A helical minibinder against a Pseudomonadota copper-binding protein

The target is a copper-binding protein from Pseudomonadota, possibly a single domain of it: MKAIMKSVVCASLLLSSSMVWSAGDLAQRPERLQPIELGKLTETELLDYYMQPKEYTFVTGQSYRLKIQASGLKEYAFRAPDFFESIYIRKIEAGGVEIKGVGLSELEFEDVGEAEIFFVPVRAGEFPFYVKGHEERGMAGVFKVE

The starting design is a minibinder of 82 residues: PPPPGLTGAEARRARRKERRRKRSQRRNLRISREMLARARELLEEALAAQAAGEDVTDEDIAELRRQIRKAQRSIARLEAMP

Predicted complex (target, then binder):
Amino acid sequence: MKAIMKSVVCASLLLSSSMVWSAGDLAQRPERLQPIELGKLTETELLDYYMQPKEYTFVTGQSYRLKIQASGLKEYAFRAPDFFESIYIRKIEAGGVEIKGVGLSELEFEDVGEAEIFFVPVRAGEFPFYVKGHEERGMAGVFKVE
Amino acid sequence: PPPPGLTGAEARRARRKERRRKRSQRRNLRISREMLARARELLEEALAAQAAGEDVTDEDIAELRRQIRKAQRSIARLEAMP
Repeated sequence: MKAIMKSVVCASLLLSSSMVWSAGDLAQRPERLQPIELGKLTETELLDYYMQPKEYTFVTGQSYRLKIQASGLKEYAFRAPDFFESIYIRKIEAGGVEIKGVGLSELEFEDVGEAEIFFVPVRAGEFPFYVKGHEERGMAGVFKVE
Repeated sequence: PPPPGLTGAEARRARRKERRRKRSQRRNLRISREMLARARELLEEALAAQAAGEDVTDEDIAELRRQIRKAQRSIARLEAMP
């Protein structure tokens, strides 16, 4: 991923530029992101309210894949309502199931597990993400879309 | 031209998904087993510290016991998966 894309990101214009690239390859090669970790085990503690990373930067029109990984230390209701309304969700993969053609309001993890969202941001902005009820404990971050 | 090897392409996609599912299952089992082992170690240390008069509360002990039970349930569920 190149930071230069941030400064050239008039996303509607980049759709035209994407046609210069092999459209099939771009459409099928989502960028793999560092997973969001929810809860963490250390040598000395069980960190129930750990969440990292707290910030991502995306480019409108780019294809991404993001894992959200729950440790199982607590139940985690992952939310980003404004972000979910600002992206095209190509699919969600969880537990061997692919989920397509859906809007998303919440990913609730009752146990250890992960979900992976395949998406394309379609609107620039800054969009909070958080674990419901644990924002003040530091389980909050931001998706920045350029 | 005929579909690109419907059976072949479908079979390859299915094998990739199965490998991903198994990898995810193995990851979740490893994490749950690490959580169980770590929570048991922390519980033993916490009980000893409390018996020695250190600042460890009954709620601290109860939380570690809850985590042990949760990890045991998670392992059982994951081991029962095909």

The site consists mostly of target loops, where the hydrophobic Leu41, Leu46, Leu73 and Val112 lie among acidic residues such as Glu43, Asp48 and Asp111. On the binder's first helix, Asn28 and Ile31 rest against target Val112, Met35 meets target Leu41, Gly72 and Leu73, and Leu42 lies against target Glu45 and Leu46. On its second helix, Lys70, Ser74 and Arg77 converge on target Asp111.

All structures and binding effects described here are computed, not measured. Each step mutates the parent sequence, meaning the best design so far, and every mutation is in the binder.

1. Arg21Glu is predicted to diminish binding. Arg21, on the first helix, only grazes target Gly95 and Gly96, and the glutamate variant has no reliable binding pose. So slight a contact does not explain the loss, although the charge reversal may weaken attraction to an acidic surface. The starting design remains the parent sequence.

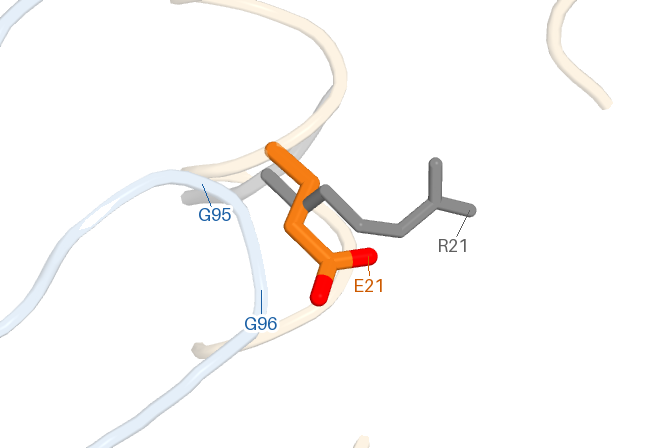
Arg21Glu near target Gly95 and Gly96, with the old side chain in gray, the new one in orange and target residues in blue. Only one of the repeated predictions is pictured each time, with dashes for its possible hydrogen bonds; the text counts only contacts that most of the models share.

2. With Asn28Tyr + Ile31Leu, predicted affinity falls sharply. Both original side chains lie against target Val112, and the variant cannot be placed with confidence. Tyrosine is much bulkier than asparagine, and leucine branches farther from the backbone than isoleucine, so either could spoil a close fit. Neither is kept.

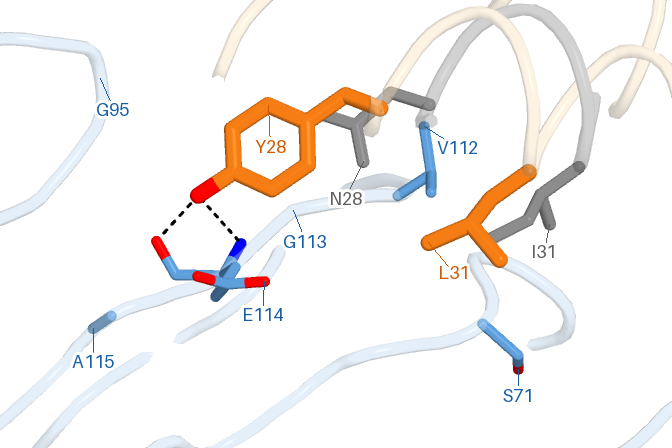
Asn28Tyr + Ile31Leu with target residues including Ser71, Val112, Gly113 and Glu114.

3. Arg38Glu + Lys70Leu is expected to hurt badly. In the parent sequence, Arg38 on the first helix hydrogen-bonds to the backbone of target Thr42 and leans on target Glu43, while Lys70 bonds to the backbone of target Gly72 and forms a salt bridge with target Asp111. Neither replacement can donate such bonds, and one brings negative charge to an acidic loop. No dependable pose emerges, and the pair is dropped.

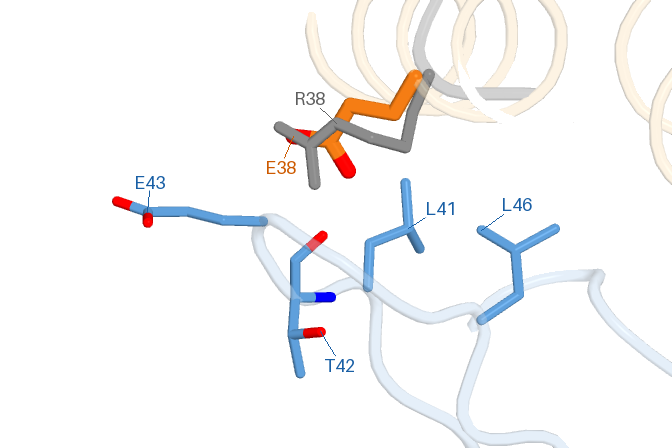
Arg38Glu, overlaid on the parent's pose, beside target Leu41, Thr42, Glu43 and Leu46.

4. Arg20Asn + Lys70Arg is predicted to boost binding. On the first helix, Asn20 gives up the arginine's salt bridge to target Glu93 and finds no lasting partner. Arg70 loses the lysine's bridge to target Asp111, but hydrogen-bonds to the target backbone at Gly72, Lys74 and Glu110 and lies against target Lys74. Its broad guanidinium group suits a cluster of backbone carbonyls and plausibly supplies the gain, though the mutations are not tested apart. Nearby, binder Gln67 shifts its hydrogen bond from target Leu73 to Asp48. Both mutations enter the parent sequence.

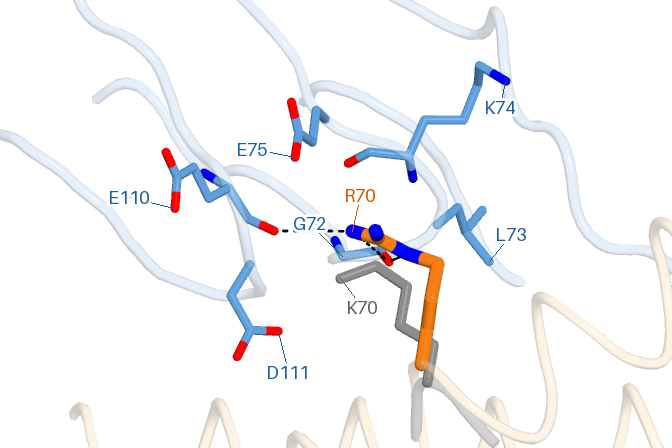
Lys70Arg among target Gly72, Lys74, Glu110 and Asp111.

5. Predicted affinity falls steeply with Arg38Leu + Arg70Lys. Binder Arg38 now bonds to the target backbone at Thr42 and Glu43 and packs against target Glu43, Thr44 and Leu46. Leucine cannot make those bonds, and lysine is unlikely to reproduce the whole backbone network of Arg70. With no trustworthy pose, the loss cannot be divided between them, and both arginines stay.

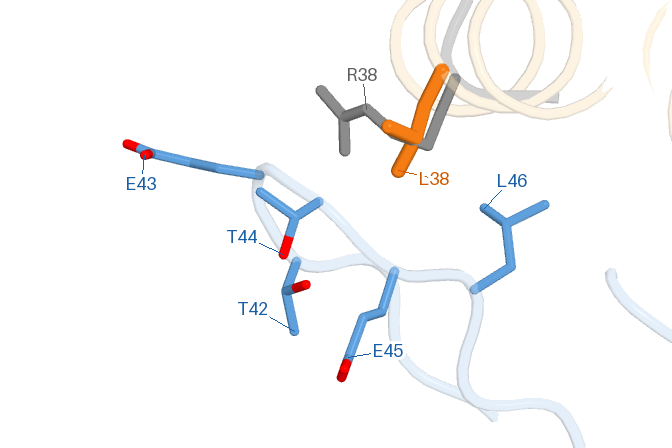
Arg38Leu, overlaid on the parent's pose, along the target loop from Thr42 to Leu46.

6. Glu34Lys + Leu78Ile is predicted to diminish binding greatly. Position 34 on the first helix only brushes target Leu41, and position 78 on the second only brushes target Val112, both before and after mutation. The contacts do not account for this result. The parent sequence is unchanged.

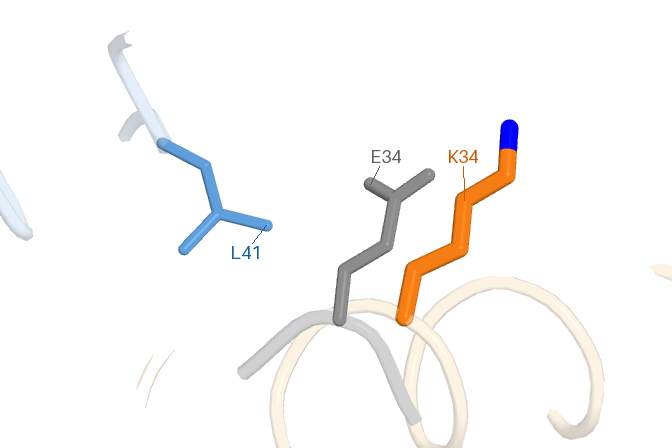
Glu34Lys beside target Leu41.

7. Glu34Met + Ala39Arg is expected to hurt considerably. Both first-helix positions go from marginal contact to real packing, Met34 against target Leu41 and Arg39 against target Leu46. Meanwhile, target Asp48 loses its hydrogen bond with binder Gln67 and its proximity to binder Glu63. The added packing may therefore come at the cost of how the second helix sits. Both mutations are discarded.

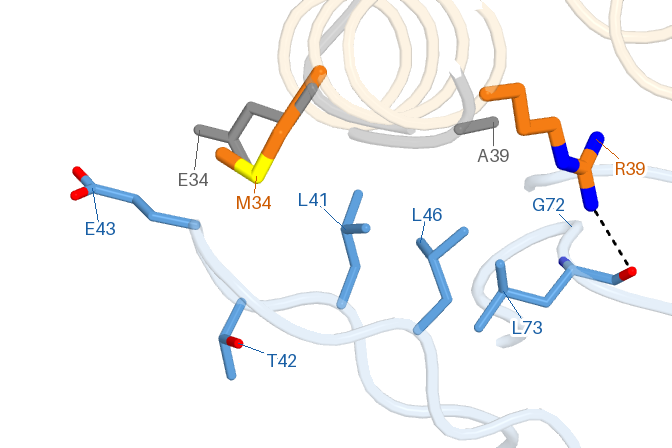
Glu34Met + Ala39Arg with target residues including Leu41, Leu46 and Leu73.

8. Glu34Trp brings a large fall in predicted affinity and is not kept. The glutamate scarcely reaches target Leu41, and the tryptophan variant has no well-defined pose. Every replacement of binder Glu34 so far accompanies a heavy loss, which suggests a role beyond direct contact, perhaps in stabilizing its arginine-rich helix.

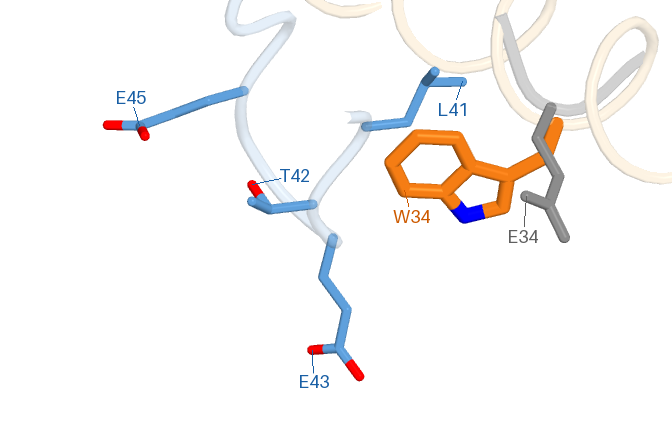
Glu34Trp, overlaid on the parent's pose, near target Leu41, Thr42, Glu43 and Glu45.

9. With Ser24Glu, predicted affinity rises. The short serine on the first helix hardly reaches target Glu114, whereas glutamate packs against it. This brings like charges together, which would ordinarily be unfavorable. The added packing, or glutamate's greater preference for a helix, may outweigh the repulsion, but the contacts do not settle the matter. Glu24 joins the parent sequence.

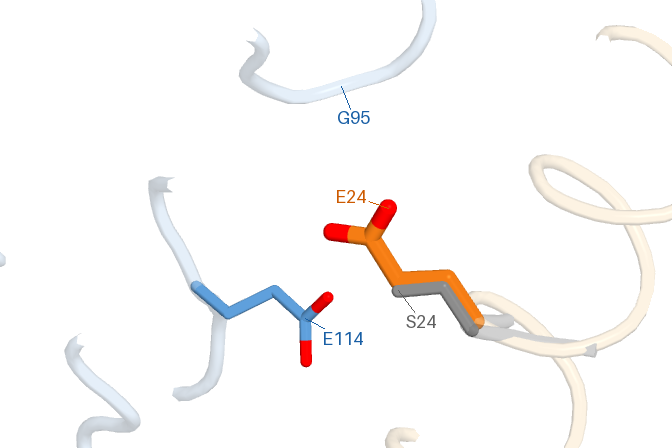
Ser24Glu with target Gly95 and Glu114.

10. Glu41Ala leaves predicted affinity essentially unchanged. Neither side chain at this first-helix position makes a persistent contact with the target, so the interface appears to have little to gain or lose. The parent sequence keeps Glu41.

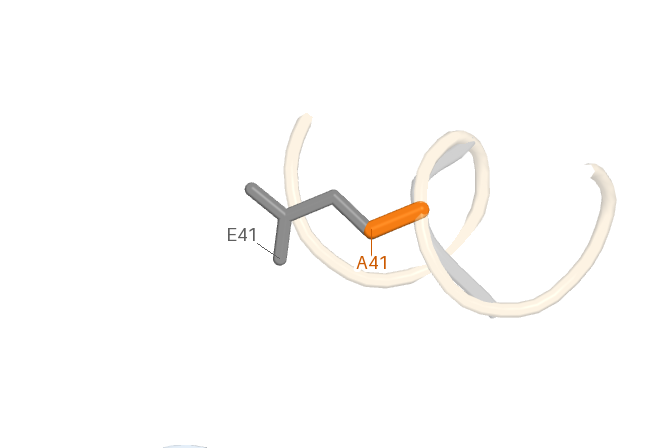
Glu41Ala, with no target residue close enough to be drawn.

11. Arg13Gln + Arg70Trp is predicted to diminish binding severely. Arg13, early in the first helix, forms a salt bridge with target Glu98, though it also lies near the like charges of target Lys91 and Lys100; Gln13 has no stable partner. The binder adopts a different pose, in which Trp70 packs against target Ser86, Ile87, Tyr88 and Val122 and bonds to the backbone of target Ile87. These new contacts apparently fail to compensate for what the arginines provide, and the variant is set aside.

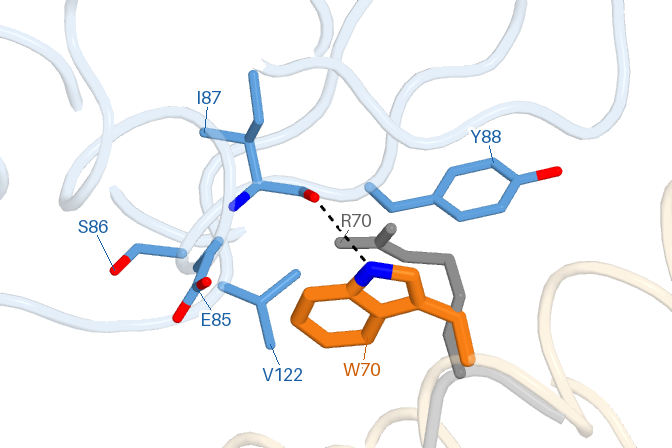
Arg70Trp, with the old binder overlaid on the new pose, near target Ser86, Ile87, Tyr88 and Val122.

12. Ser32Asn is expected to hurt substantially. Ser32, on the first helix, makes only glancing contact with target Val112, and the variant's placement is uncertain. There may be little room for a larger side chain here, although the contacts give no direct evidence of crowding. Serine stays.

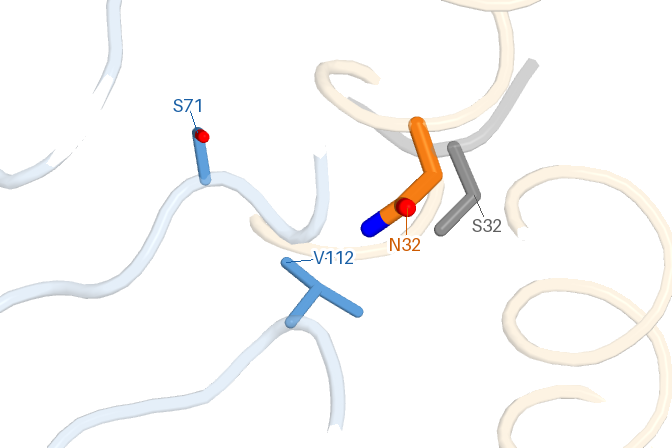
Ser32Asn, overlaid on the parent's pose, near target Ser71 and Val112.

13. Arg38Ile + Gln67Met is expected to help. Ile38 gives up the arginine's hydrogen bond to the backbone of target Glu43 and packs against target Leu41, Glu43 and Leu46. On the second helix, Met67 exchanges a hydrogen bond to target Asp48 for packing against target Leu46 and Asp48. Binder Ile31 also gains contact with target Leu41, while binder Glu63 loses a salt bridge to target Lys74. The likely benefit is fuller hydrophobic cover for the target's leucines, though neither mutation can be credited alone. Both pass into the parent sequence.

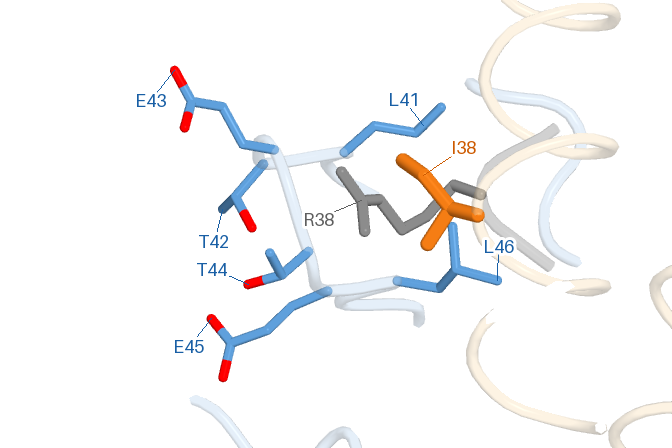
Arg38Ile against the target loop from Leu41 to Leu46.

14. Predicted affinity falls a long way with Met35Ala + Ser74Pro, and no convincing pose remains. Alanine is probably too short to replace Met35 against target Gly72 and Leu73. Proline removes the hydroxyl available for bonding to target Asp111 and may also kink the second helix. Either could be responsible, and neither is retained.

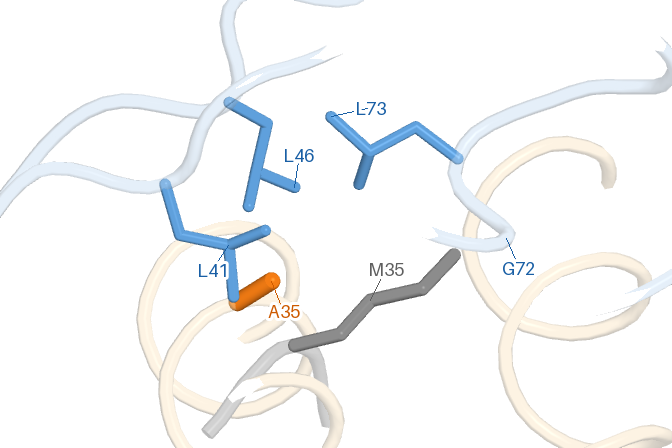
Met35Ala, overlaid on the parent's pose, with target Leu41, Leu46, Gly72 and Leu73.

15. Glu63Arg is predicted to diminish binding markedly. On the second helix, Glu63 sits near the like charge of target Asp48, and arginine turns that encounter into a salt bridge. Far along the interface, however, binder Arg13 loses its bridge to target Glu98. A local attraction may shift the binder at the expense of distant contacts, though this hardly explains the size of the loss. Glu63 remains.

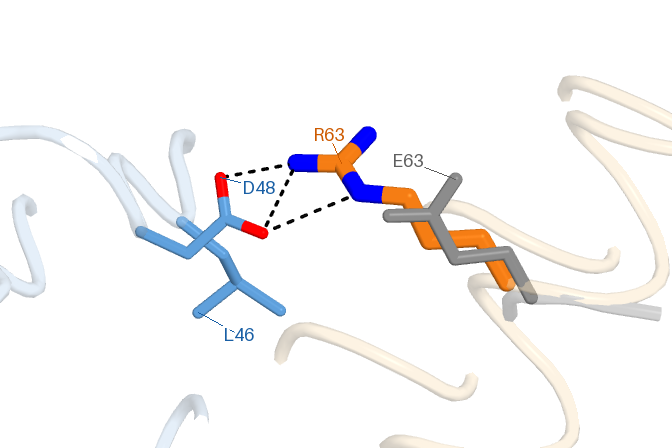
Glu63Arg beside target Leu46 and Asp48.

16. With Ile38Glu, predicted affinity falls heavily. Isoleucine nestles against target Leu41, Glu43 and Leu46, whereas the glutamate variant cannot be reliably positioned. A carboxylate is probably ill suited both to the leucines and to the acidic loop around them. This single mutation supports the suspicion raised about Glu38 in step 3, and Ile38 stays.

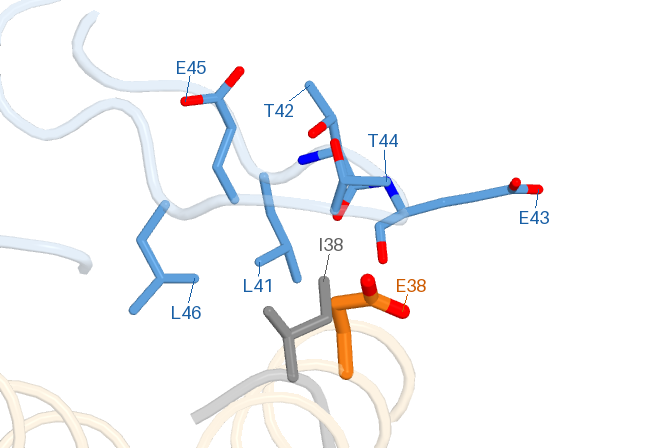
Ile38Glu at the target loop from Leu41 to Leu46.

17. Asn28Phe + Ile31Thr is expected to hurt greatly. Both parent residues contact target Val112, and Ile31 now reaches target Leu41 as well. Phenylalanine adds bulk, threonine offers less hydrophobic surface, and the variant has no secure pose. As in step 2, an aromatic residue at binder position 28 comes with a change at 31, so their effects cannot be separated. The pair is dropped.

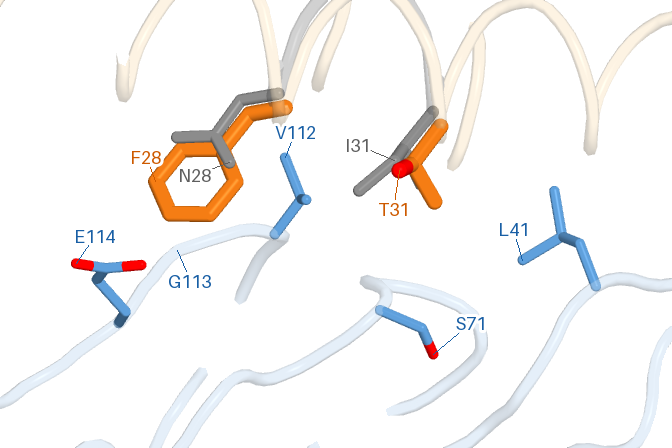
Asn28Phe + Ile31Thr, overlaid on the parent's pose, near target Leu41, Ser71, Val112 and Glu114.

18. Ala49Val + Ser74Thr is predicted to diminish binding strongly. Position 49 on the first helix has no lasting target contact in either form. Thr74 preserves the serine's hydrogen bond to target Asp111 and adds packing there, but binder Met67 loses contact with target Asp48. The contacts explain little; both new residues are beta-branched and might disturb the helices or their packing. The parent sequence stands.

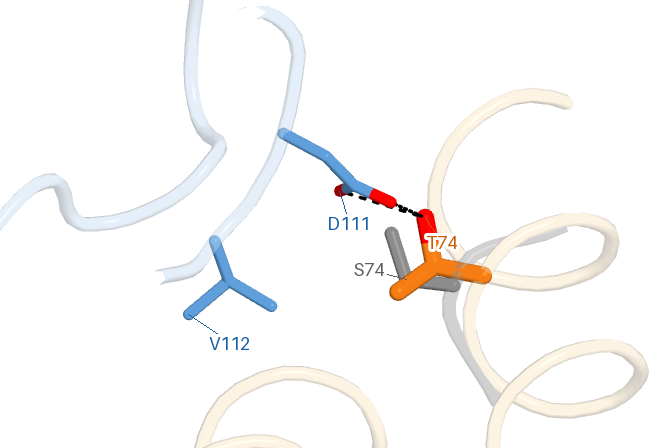
Ser74Thr beside target Asp111 and Val112.

The best design is the one reached in step 13, carrying Arg20Asn + Ser24Glu + Arg38Ile + Gln67Met + Lys70Arg. Its interface is modelled with confidence, and it is predicted to bind far better than the starting design.

Final sequence: PPPPGLTGAEARRARRKERNRKREQRRNLRISREMLAIARELLEEALAAQAAGEDVTDEDIAELRRMIRRAQRSIARLEAMP

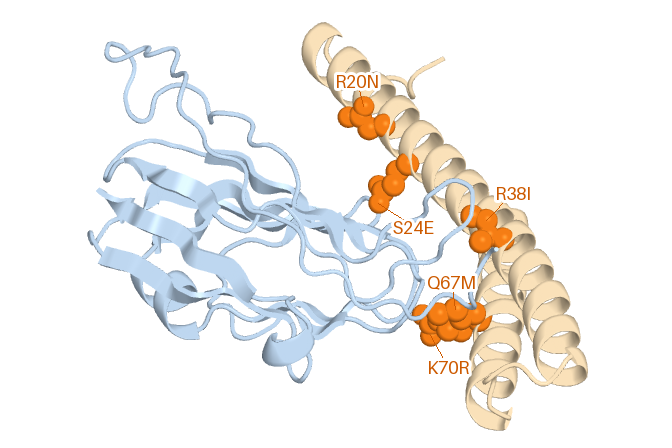
The whole final complex, with the target in pale blue, the binder in pale orange and the side chains that differ from the start as orange spheres.

The predictions favor a binder that covers the target's Leu41, Leu46, Leu73 and Val112 with well-fitted nonpolar side chains, here Ile31, Met35, Ile38, Leu42 and Met67, with the compact Asn28 alongside. Hydrophobicity alone does not seem sufficient: at binder position 38, isoleucine belongs to an improved pair and leucine to a much poorer one, a difference that could reflect either shape or the accompanying mutations.

Around this patch, the favored contacts are polar. Binder Arg70 donates hydrogen bonds to the target backbone at Gly72, Lys74 and Glu110, while binder Ser74 and Arg77 engage target Asp111. On the first helix, Arg27 bonds to target Gln69, and the basic Arg13 and Lys17 pair with target Glu98. Simple charge matching is an unreliable guide, since glutamate is preferred to serine at binder position 24 and to arginine at 63, despite an acidic target neighbor in each case.

Within the binder, the predictions disfavor glutamate at 21 or 38, asparagine at 32 and tryptophan at 34. On the weaker evidence of paired mutations, they also argue against aromatic residues at 28, replacing Ile31, shortening Met35, leucine or tryptophan at 70, and proline or threonine at 74.